The target is a bacterial large polyvalent protein-associated domain-containing protein.

Target sequence: MVLEELLKHDETFRYQLLSRMVEDCNYYLGYGNRNTRDLWANDEWEQIEIMQALYESFPPEKKPEWLTPDDILGYGERMLTPLGEI

Starting nanobody, numbered sequentially along its chain: QVQLVESGGGLVQTGDSLRLSCAASGRLSIVRAMGWFRQAPGKERELVAAIILSDGSTYYADFAKGRFTISRDNAKNMLYLRMSSLKPEDTAVYYCAAKYSPKDLDHSLIYLYWGQGTQVTVSS

Modelled complex:
């Protein structure tokens, strides 16, 4: 997957994709039973990294109010840590 | 979390060598690549070198090739940057960084863990 091509899309596309990818993480951690196929990126590590890149692609005044950098790090901690270590 | 602490910067002369160190601690199992970035005054942060933790594969920026070497000590969780033949244009703050995926090693915005930086100044 080419991250640079995703970042060339307009703000509406990037915002909607970020929102969808966060919803994917919530489902993954809940009813989705940590099924990788339910993630837009089809890979846990890439999912979080793409979310980070999309988030940082917005100027401060246009970043989603419903998402913080700490939230993204929290998804990484919960999704990338083996279940026996949580 | 993952914590990174750099050391080894300083004032050196053109032609000198210097080794930077980065001590990594915390939940290192969640990161799959680490790298060194640098930022000179008025310039954007740029990749110097990166290493993929699973197999030790390395990547170097063009300006670093042949002069700089990235390496790590798995037992001590240390990342190193050996810099030789230093030039005044190598003057910058050098940062250790880590990211989740082994892909897209040159994009600073997707490295999620950063050290505080260590200053390297190369005088003529």
């Amino acid at each position: 997957m080419v991250l640079e091509e995703l970042l060339k899309h307009d703000e509406t596309f990037r915002y909607q994709l970020l929102s969808r990818m966060v919803e994917d993480c919530n489902y993954y951690l809940g009813y989705g039973n940590r099924n990788t196929r339910d993630l837009w990126a089809n890979d846990e590590w890439e999912q979080i990294e793409i979310m980070q890149a999309l988030y940082e692609s917005f100027p401060p005044e246009k970043k989603p109010e419903w998402l913080t950098p700490d939230d993204i790090l929290g998804y990484g901690e919960r999704m990338l840590t083996p279940l026996g270590e949580i | 979390q993952v914590q990174l602490v750099e050391s080894g910067g300083g004032l050196v002369q053109t032609g000198d060598s210097l080794r930077l160190s980065c001590a990594a601690s915390g939940r290192l199992s969640i990161v799959r690549a680490m790298g060194w970035f640098r930022q000179a005054p008025g310039k954007e942060r740029e990749l110097v070198a990166a290493i993929i933790l699973s197999d030790g594969s390395t990547y170097y920026a063009d300006f670093a090739k042949g002069r700089f070497t990235i390496s790590r000590d798995n037992a001590k969780n240390m990342l190193y940057l050996r810099m030789s033949s230093l030039k005044p244009e190598d003057t910058a703050v050098y940062y250790c960084a880590a990211k989740y995926s082994p892909k897209d090693l040159d994009h600073s915005l997707i490295y999620l863990y950063w050290g505080q930086g260590t200053q390297v100044t190369v005088s003529s």

All the complexes here are computer models, and the binding outcomes drawn from them are predictions rather than measurements.

Trial 1. Classify the joint effect of K99R and Y100S on affinity: enhancing, neutral, or detrimental?

Prediction: Strongly detrimental, so the starting design remains the current lead. In the binder's CDR3 loop, Lys99 forms a salt bridge with target Glu49, while Tyr100 lies against target Trp45, Ile48, Glu49, Gly76 and Leu80. The variant cannot be placed reliably on the target. Arginine keeps the charge whereas serine gives up a whole ring, which makes Y100S the likelier cause, though neither is tested alone.

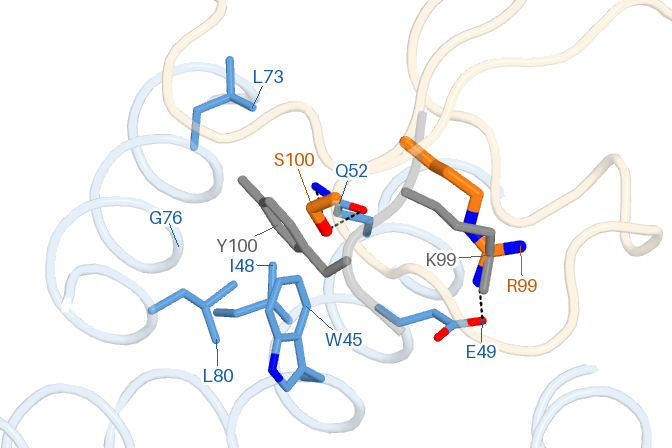
K99R and Y100S near target Trp45, Ile48, Glu49 and Leu80, with old side chains gray, new ones orange and target residues blue. The close-ups each come from a single predicted structure, whose polar contacts are dashed; the text counts only contacts that most of the models share.

Trial 2. Is Y113V something I'd regret ordering, binding-wise?

Prediction: Probably; modelled binding gets far worse. Tyr113 in CDR3 rests against Leu73 on a target helix, and with valine no dependable binding arrangement emerges. Valine is hydrophobic too, but may be too short to cover that leucine.

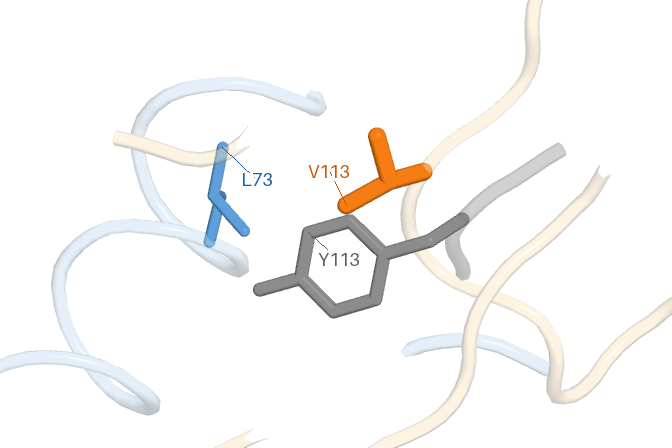
Y113V beside target Leu73.

Trial 3. Does binding survive D104E intact?

Prediction: Yes, about unchanged, and the replacement is not carried forward. Asp104 in CDR3 only grazes target Met1 and Leu3. Glutamate keeps the negative charge and adds a carbon, making fuller contact with Met1 to no evident benefit.

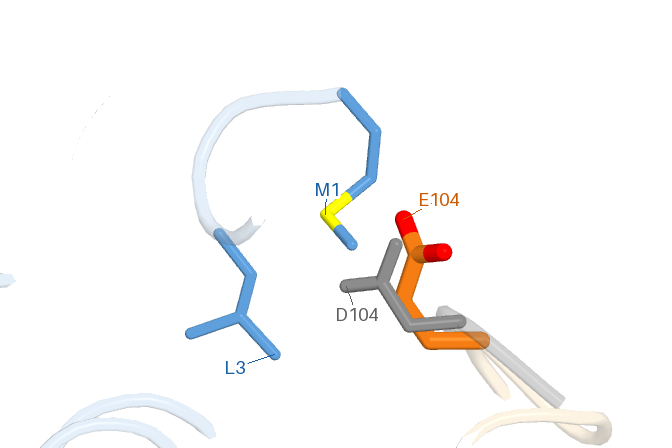
D104E with target Met1 and Leu3.

Trial 4. Are Y100V and D104I together enhancing, neutral, or detrimental for affinity?

Prediction: Detrimental. The binder loses the broad ring of Tyr100 and the charge of the peripheral Asp104, and the resulting complex is too uncertain to read contacts from. Valine probably cannot span the target surface from Trp45 to Leu80, although the isoleucine may share the blame.

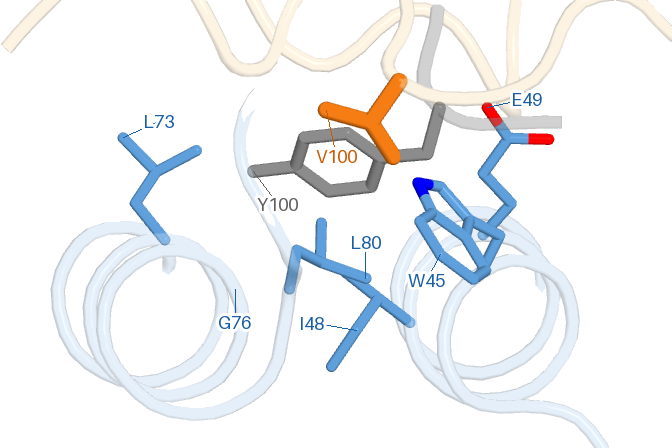
Y100V among target Trp45, Ile48, Glu49, Gly76 and Leu80.

Trial 5. Would I regret ordering I30R, as far as binding goes?

Prediction: Probably; binding is expected to weaken. Ile30, in the binder's CDR1 loop, touches target Leu80 and makes a backbone hydrogen bond to target Trp45. Arginine meets target Glu77, Leu80 and Pro82, with a salt bridge to the first and a hydrogen bond to the backbone of the second. However, binder Arg27, Ser101 and Lys103 each lose packing, so the local gains may come at the expense of the wider fit.

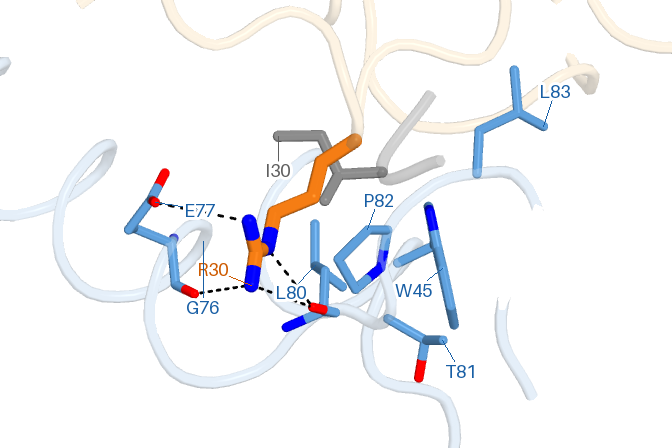
I30R with target Trp45, Glu77, Leu80 and Pro82.

Trial 6. Does binding come through L109Y intact?

Prediction: No, it weakens. Leu109 in CDR3 leans on target Glu56. Tyrosine instead contacts target Leu7 and Ala53, and its backbone hydrogen-bonds to target Gln52. Elsewhere, binder Arg27 trades contact with target Thr81 for a hydrogen bond to the backbone of target Glu77. The larger ring may shift how the binder sits, but these contacts do not clearly explain the loss.

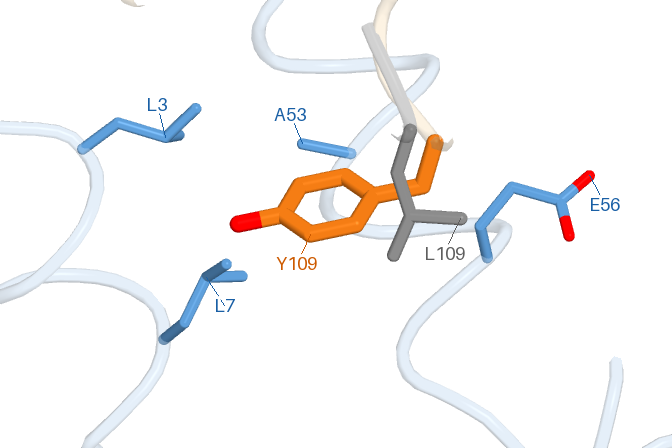
L109Y near target Leu3, Leu7, Ala53 and Glu56.

Trial 7. Classify the effect of Y100R on affinity: enhancing, neutral, or detrimental?

Prediction: Strongly detrimental. Arginine might seem a natural partner for target Glu49, yet the model finds no convincing placement for this variant. Binder Tyr100 otherwise covers a largely nonpolar patch, formed by target Trp45, Ile48, Gly76 and Leu80, which likely suits an aromatic ring much better than a flexible, charged chain.

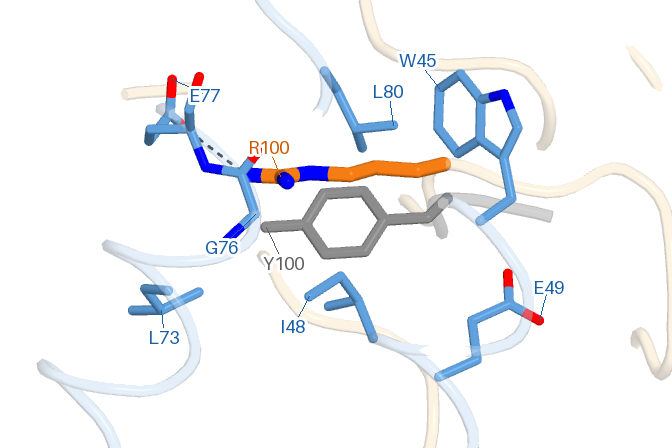
Y100R among target Trp45, Ile48, Glu49, Gly76 and Leu80.

Trial 8. Is L109S an order I'd regret, binding-wise?

Prediction: Probably; computed binding falls sharply. Serine removes most of the side chain that binder Leu109 lays against target Glu56, and the binder's position becomes uncertain. Since tyrosine also does worse here, a medium-sized aliphatic residue appears to fit better than either a small polar one or a large ring.

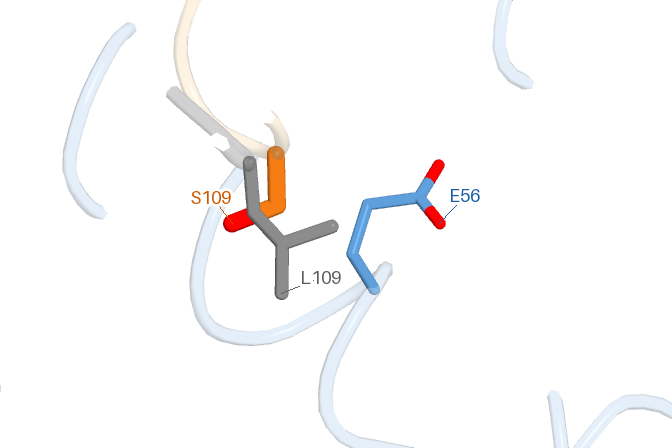
L109S beside target Glu56.

Trial 9. Does binding survive D104Y with Y113F intact?

Prediction: No, it weakens. Binder Tyr104 settles against target Met1 and Leu3, which aspartate only brushes, and binder Phe113 keeps the contact with target Leu73. Packing is lost at binder Arg27 and Ser101. The cost could come from the added bulk or lost charge at position 104, or from the missing hydroxyl at 113.

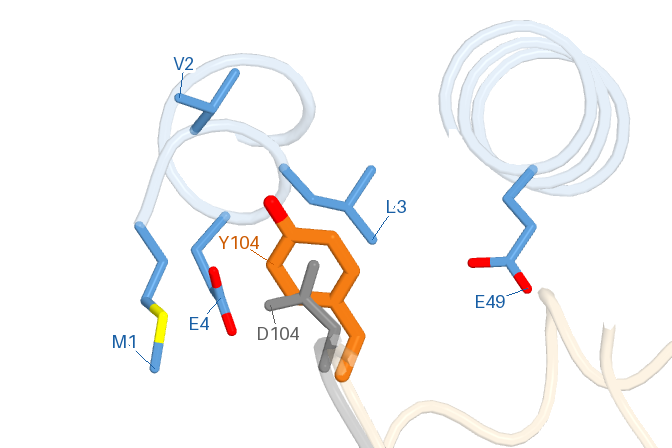
D104Y near target Met1, Leu3 and Glu4.

Trial 10. How do R27K and S101G together affect affinity: are they enhancing, neutral, or detrimental?

Prediction: Enhancing, and both replacements enter the current lead. In CDR1, Arg27 has a salt bridge to target Glu77 and touches target Thr81, whereas lysine only skims Glu77. In CDR3, Gly101 gives up serine's packing against target Glu49 but keeps the backbone hydrogen bond to it. Binder Pro102 now meets target Trp45, while binder Ile30, Lys103 and Leu109 lose contacts. Glycine's flexibility may let the loop settle more comfortably, but neither replacement can be credited alone.

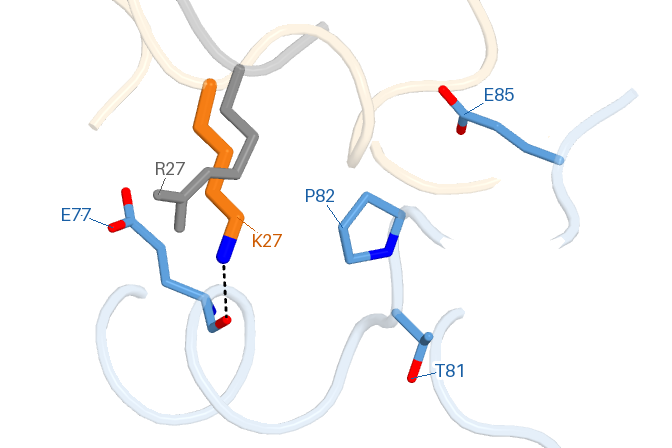
R27K with target Glu77, Thr81, Pro82 and Glu85.

Trial 11. Is R32N something I'd regret ordering, binding-wise?

Prediction: No, it improves modelled binding and joins R27K and S101G in the current lead. Before this replacement, Arg32 in CDR1 has no consistent partner on the target. Asparagine sits against target Trp45, and other contacts appear: binder Lys27 reaches target Thr81, and binder Asp104 and His107 reach target Met1. A shorter, neutral side chain may fit more easily beside the tryptophan and let both loops approach.

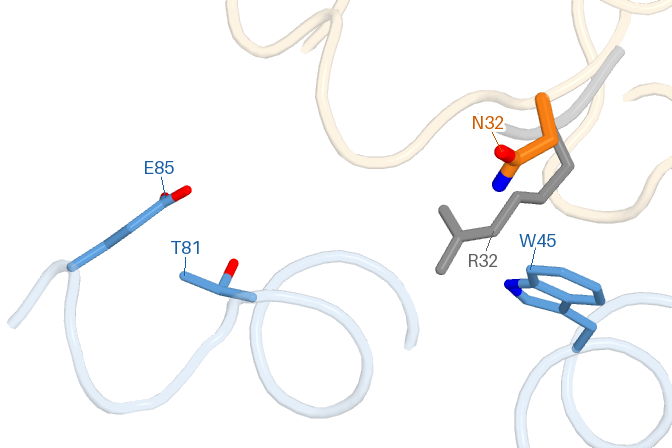
R32N with target Trp45, Thr81 and Glu85.

Trial 12. Does binding stay intact with D104V?

Prediction: No, it weakens greatly. Like aspartate, binder Val104 touches target Met1, and it adds a backbone hydrogen bond to target Glu49. Other contacts are reshuffled, with binder Ile30 leaving target Leu80 and binder Gln1 losing its backbone hydrogen bond to target Glu77. With gains as well as losses, the contacts do not explain so large a drop. Glutamate's earlier tolerance suggests that this position prefers an acidic side chain.

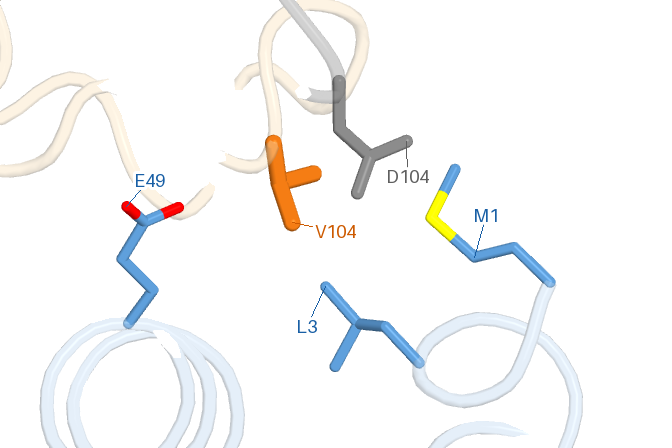
D104V near target Met1, Leu3 and Glu49.

Trial 13. Classify the effect of D104E plus Y113W on affinity: enhancing, neutral, or detrimental?

Prediction: Strongly detrimental. Binder Glu104 still touches target Met1 and binder Trp113 still touches target Leu73, while binder Gln1 loses its bond to target Glu77. D104E alone is neutral in the starting design, so suspicion falls on tryptophan's bulk. That remains an inference, because the current lead has changed since then.

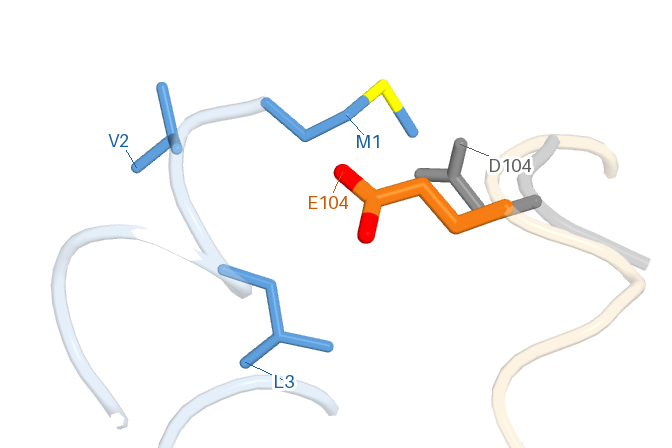
D104E beside target Met1, Val2 and Leu3.

Trial 14. Would I regret ordering K27F with L112R, in terms of binding?

Prediction: Probably; binding is expected to be far weaker. In the current lead, Lys27 contacts target Thr81 and forms a salt bridge with target Glu85, while Leu112 in CDR3 lies against target Gln52 and Leu73. The variant yields no trustworthy complex. Phenylalanine cannot make the salt bridge, and arginine brings charge to a partly hydrophobic contact, so either could be responsible.

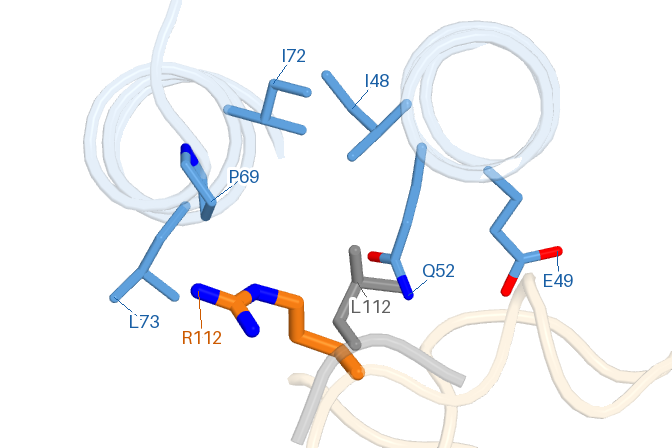
L112R among target Ile48, Gln52, Ile72 and Leu73.

Trial 15. Does binding survive K27R and G101L intact?

Prediction: No, it weakens. Binder Arg27 pairs with target Glu77 in place of Glu85 and hydrogen-bonds to the target backbone at Glu77 and Leu80. Binder Leu101 keeps its backbone bond to target Glu49 and spreads over target Trp45, Glu46 and Glu49. Meanwhile, binder Asn32 and Pro102 both lose Trp45. Leucine may crowd them out, though its effect cannot be separated from arginine's.

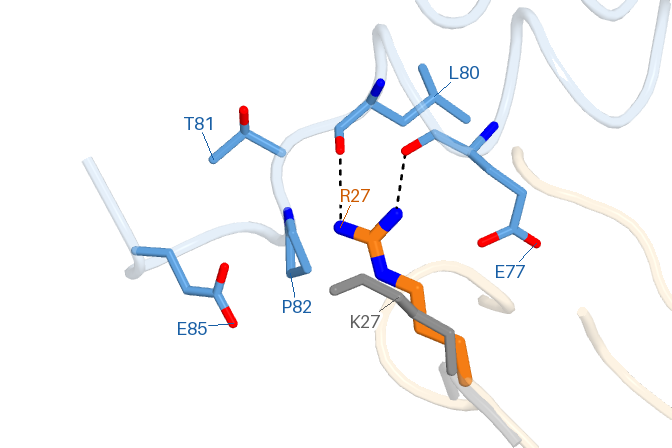
K27R with target Glu77, Leu80, Thr81 and Glu85.

Trial 16. Is I30V enhancing, neutral, or detrimental for affinity?

Prediction: Detrimental. Binder Ile30 spans target Glu77 and Leu80 in the current lead, while valine, one carbon smaller, retains only Leu80. A new hydrogen bond from binder Lys27 to target Thr81 does not make up the difference. Taken with I30R, this suggests that both isoleucine's reach and its nonpolar character matter.

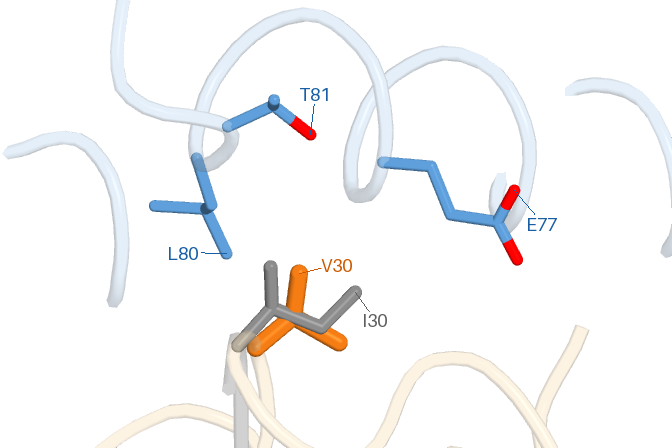
I30V near target Glu77, Leu80 and Thr81.

Trial 17. Is K27R with G101S something I'd regret ordering, binding-wise?

Prediction: Probably; computed binding gets far worse. This restores two starting residues while keeping binder Asn32. Binder Arg27 retains lysine's contacts with target Thr81 and Glu85 and adds a hydrogen bond to Thr81, and binder Ser101 keeps the backbone bond to target Glu49. The contacts leave the drop unexplained, but the result agrees with trial 10 in favoring lysine and glycine as a pair.

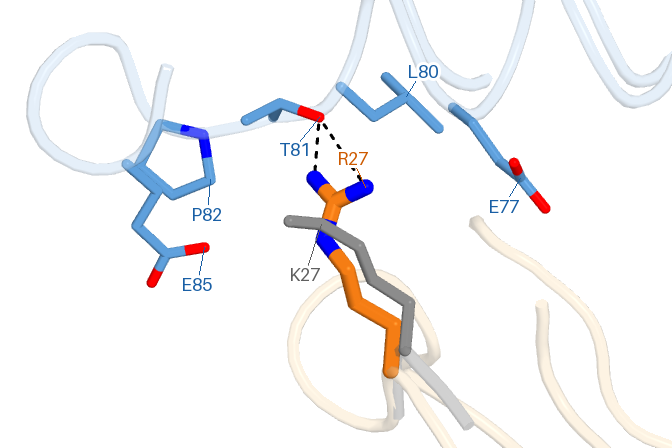
K27R beside target Glu77, Thr81 and Glu85.

Trial 18. Does binding come through S29Q intact?

Prediction: Yes, essentially unchanged, and the current lead keeps its serine. Ser29 in CDR1 makes only glancing contact with target Glu85, and glutamine finds no lasting partner. The position probably lies too near the edge of the interface for this polar exchange to matter.

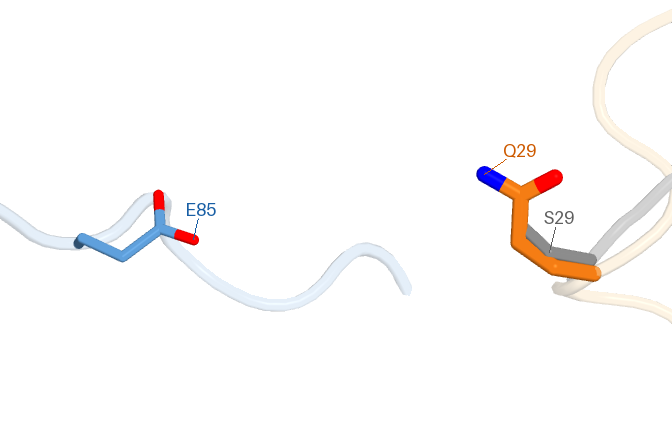
S29Q near target Glu85.

Trial 19. Classify the effect of Y100F on affinity: enhancing, neutral, or detrimental?

Prediction: Detrimental. Binder Phe100 still covers target Ile48, Gly76 and Leu80 and keeps the backbone hydrogen bond to target Glu49. It loses tyrosine's packing against target Trp45 and Glu49, although binder Tyr113 gains a hydrogen bond to target Glu77. Only a hydroxyl is removed, so that group seems to help fill the site or orient the ring.

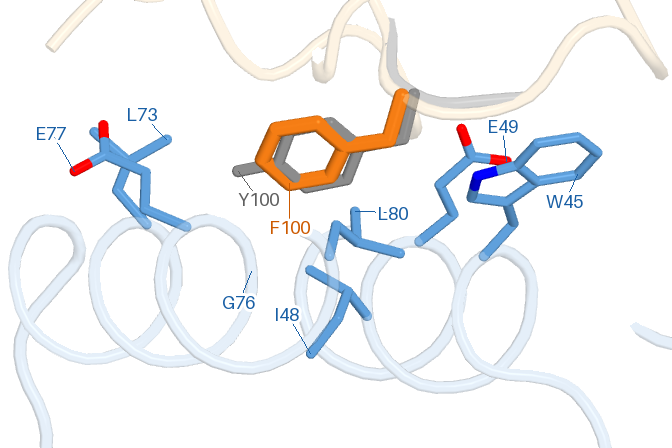
Y100F among target Trp45, Ile48, Glu49, Gly76 and Leu80.

The best design overall is the lead from trial 11, carrying R27K, R32N and S101G. It is predicted to bind far better than the starting nanobody, and its interface is modelled with confidence.

Final sequence: QVQLVESGGGLVQTGDSLRLSCAASGKLSIVNAMGWFRQAPGKERELVAAIILSDGSTYYADFAKGRFTISRDNAKNMLYLRMSSLKPEDTAVYYCAAKYGPKDLDHSLIYLYWGQGTQVTVSS

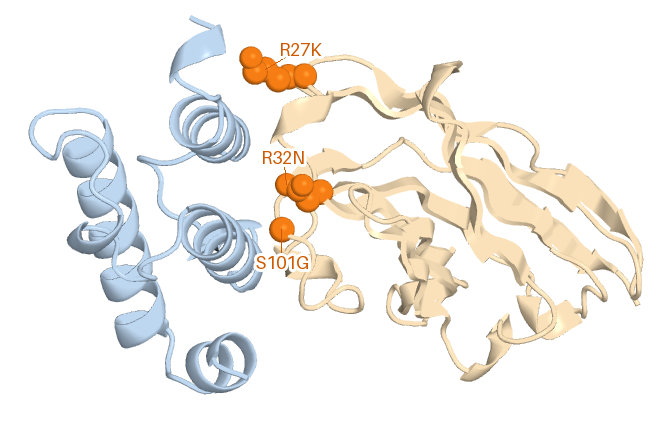
The whole final complex, with the target pale blue, the binder pale orange and the side chains that differ from the start as orange spheres.

Against this target, the predictions favor a CDR3 that lays Tyr100 across the helical surface formed by target Trp45, Ile48, Gly76 and Leu80. Target Glu49 is held by a salt bridge from binder Lys99 and by backbone hydrogen bonds from binder Tyr100 and Gly101. Alongside, the models favor binder Tyr113 and Leu112 against target Leu73, a medium-sized Leu109 against target Ala53, and an acidic residue at binder position 104, near target Met1. In CDR1, they favor Ile30 against target Leu80, a compact, neutral Asn32 beside target Trp45, and Lys27 near target Glu85, the last in combination with binder Gly101.

The predictions argue against replacing binder Tyr100 even conservatively, resizing binder positions 30, 109 or 113, or making position 104 hydrophobic. Extra contacts alone are a poor guide, since several variants gain salt bridges or hydrogen bonds and are still predicted to bind worse.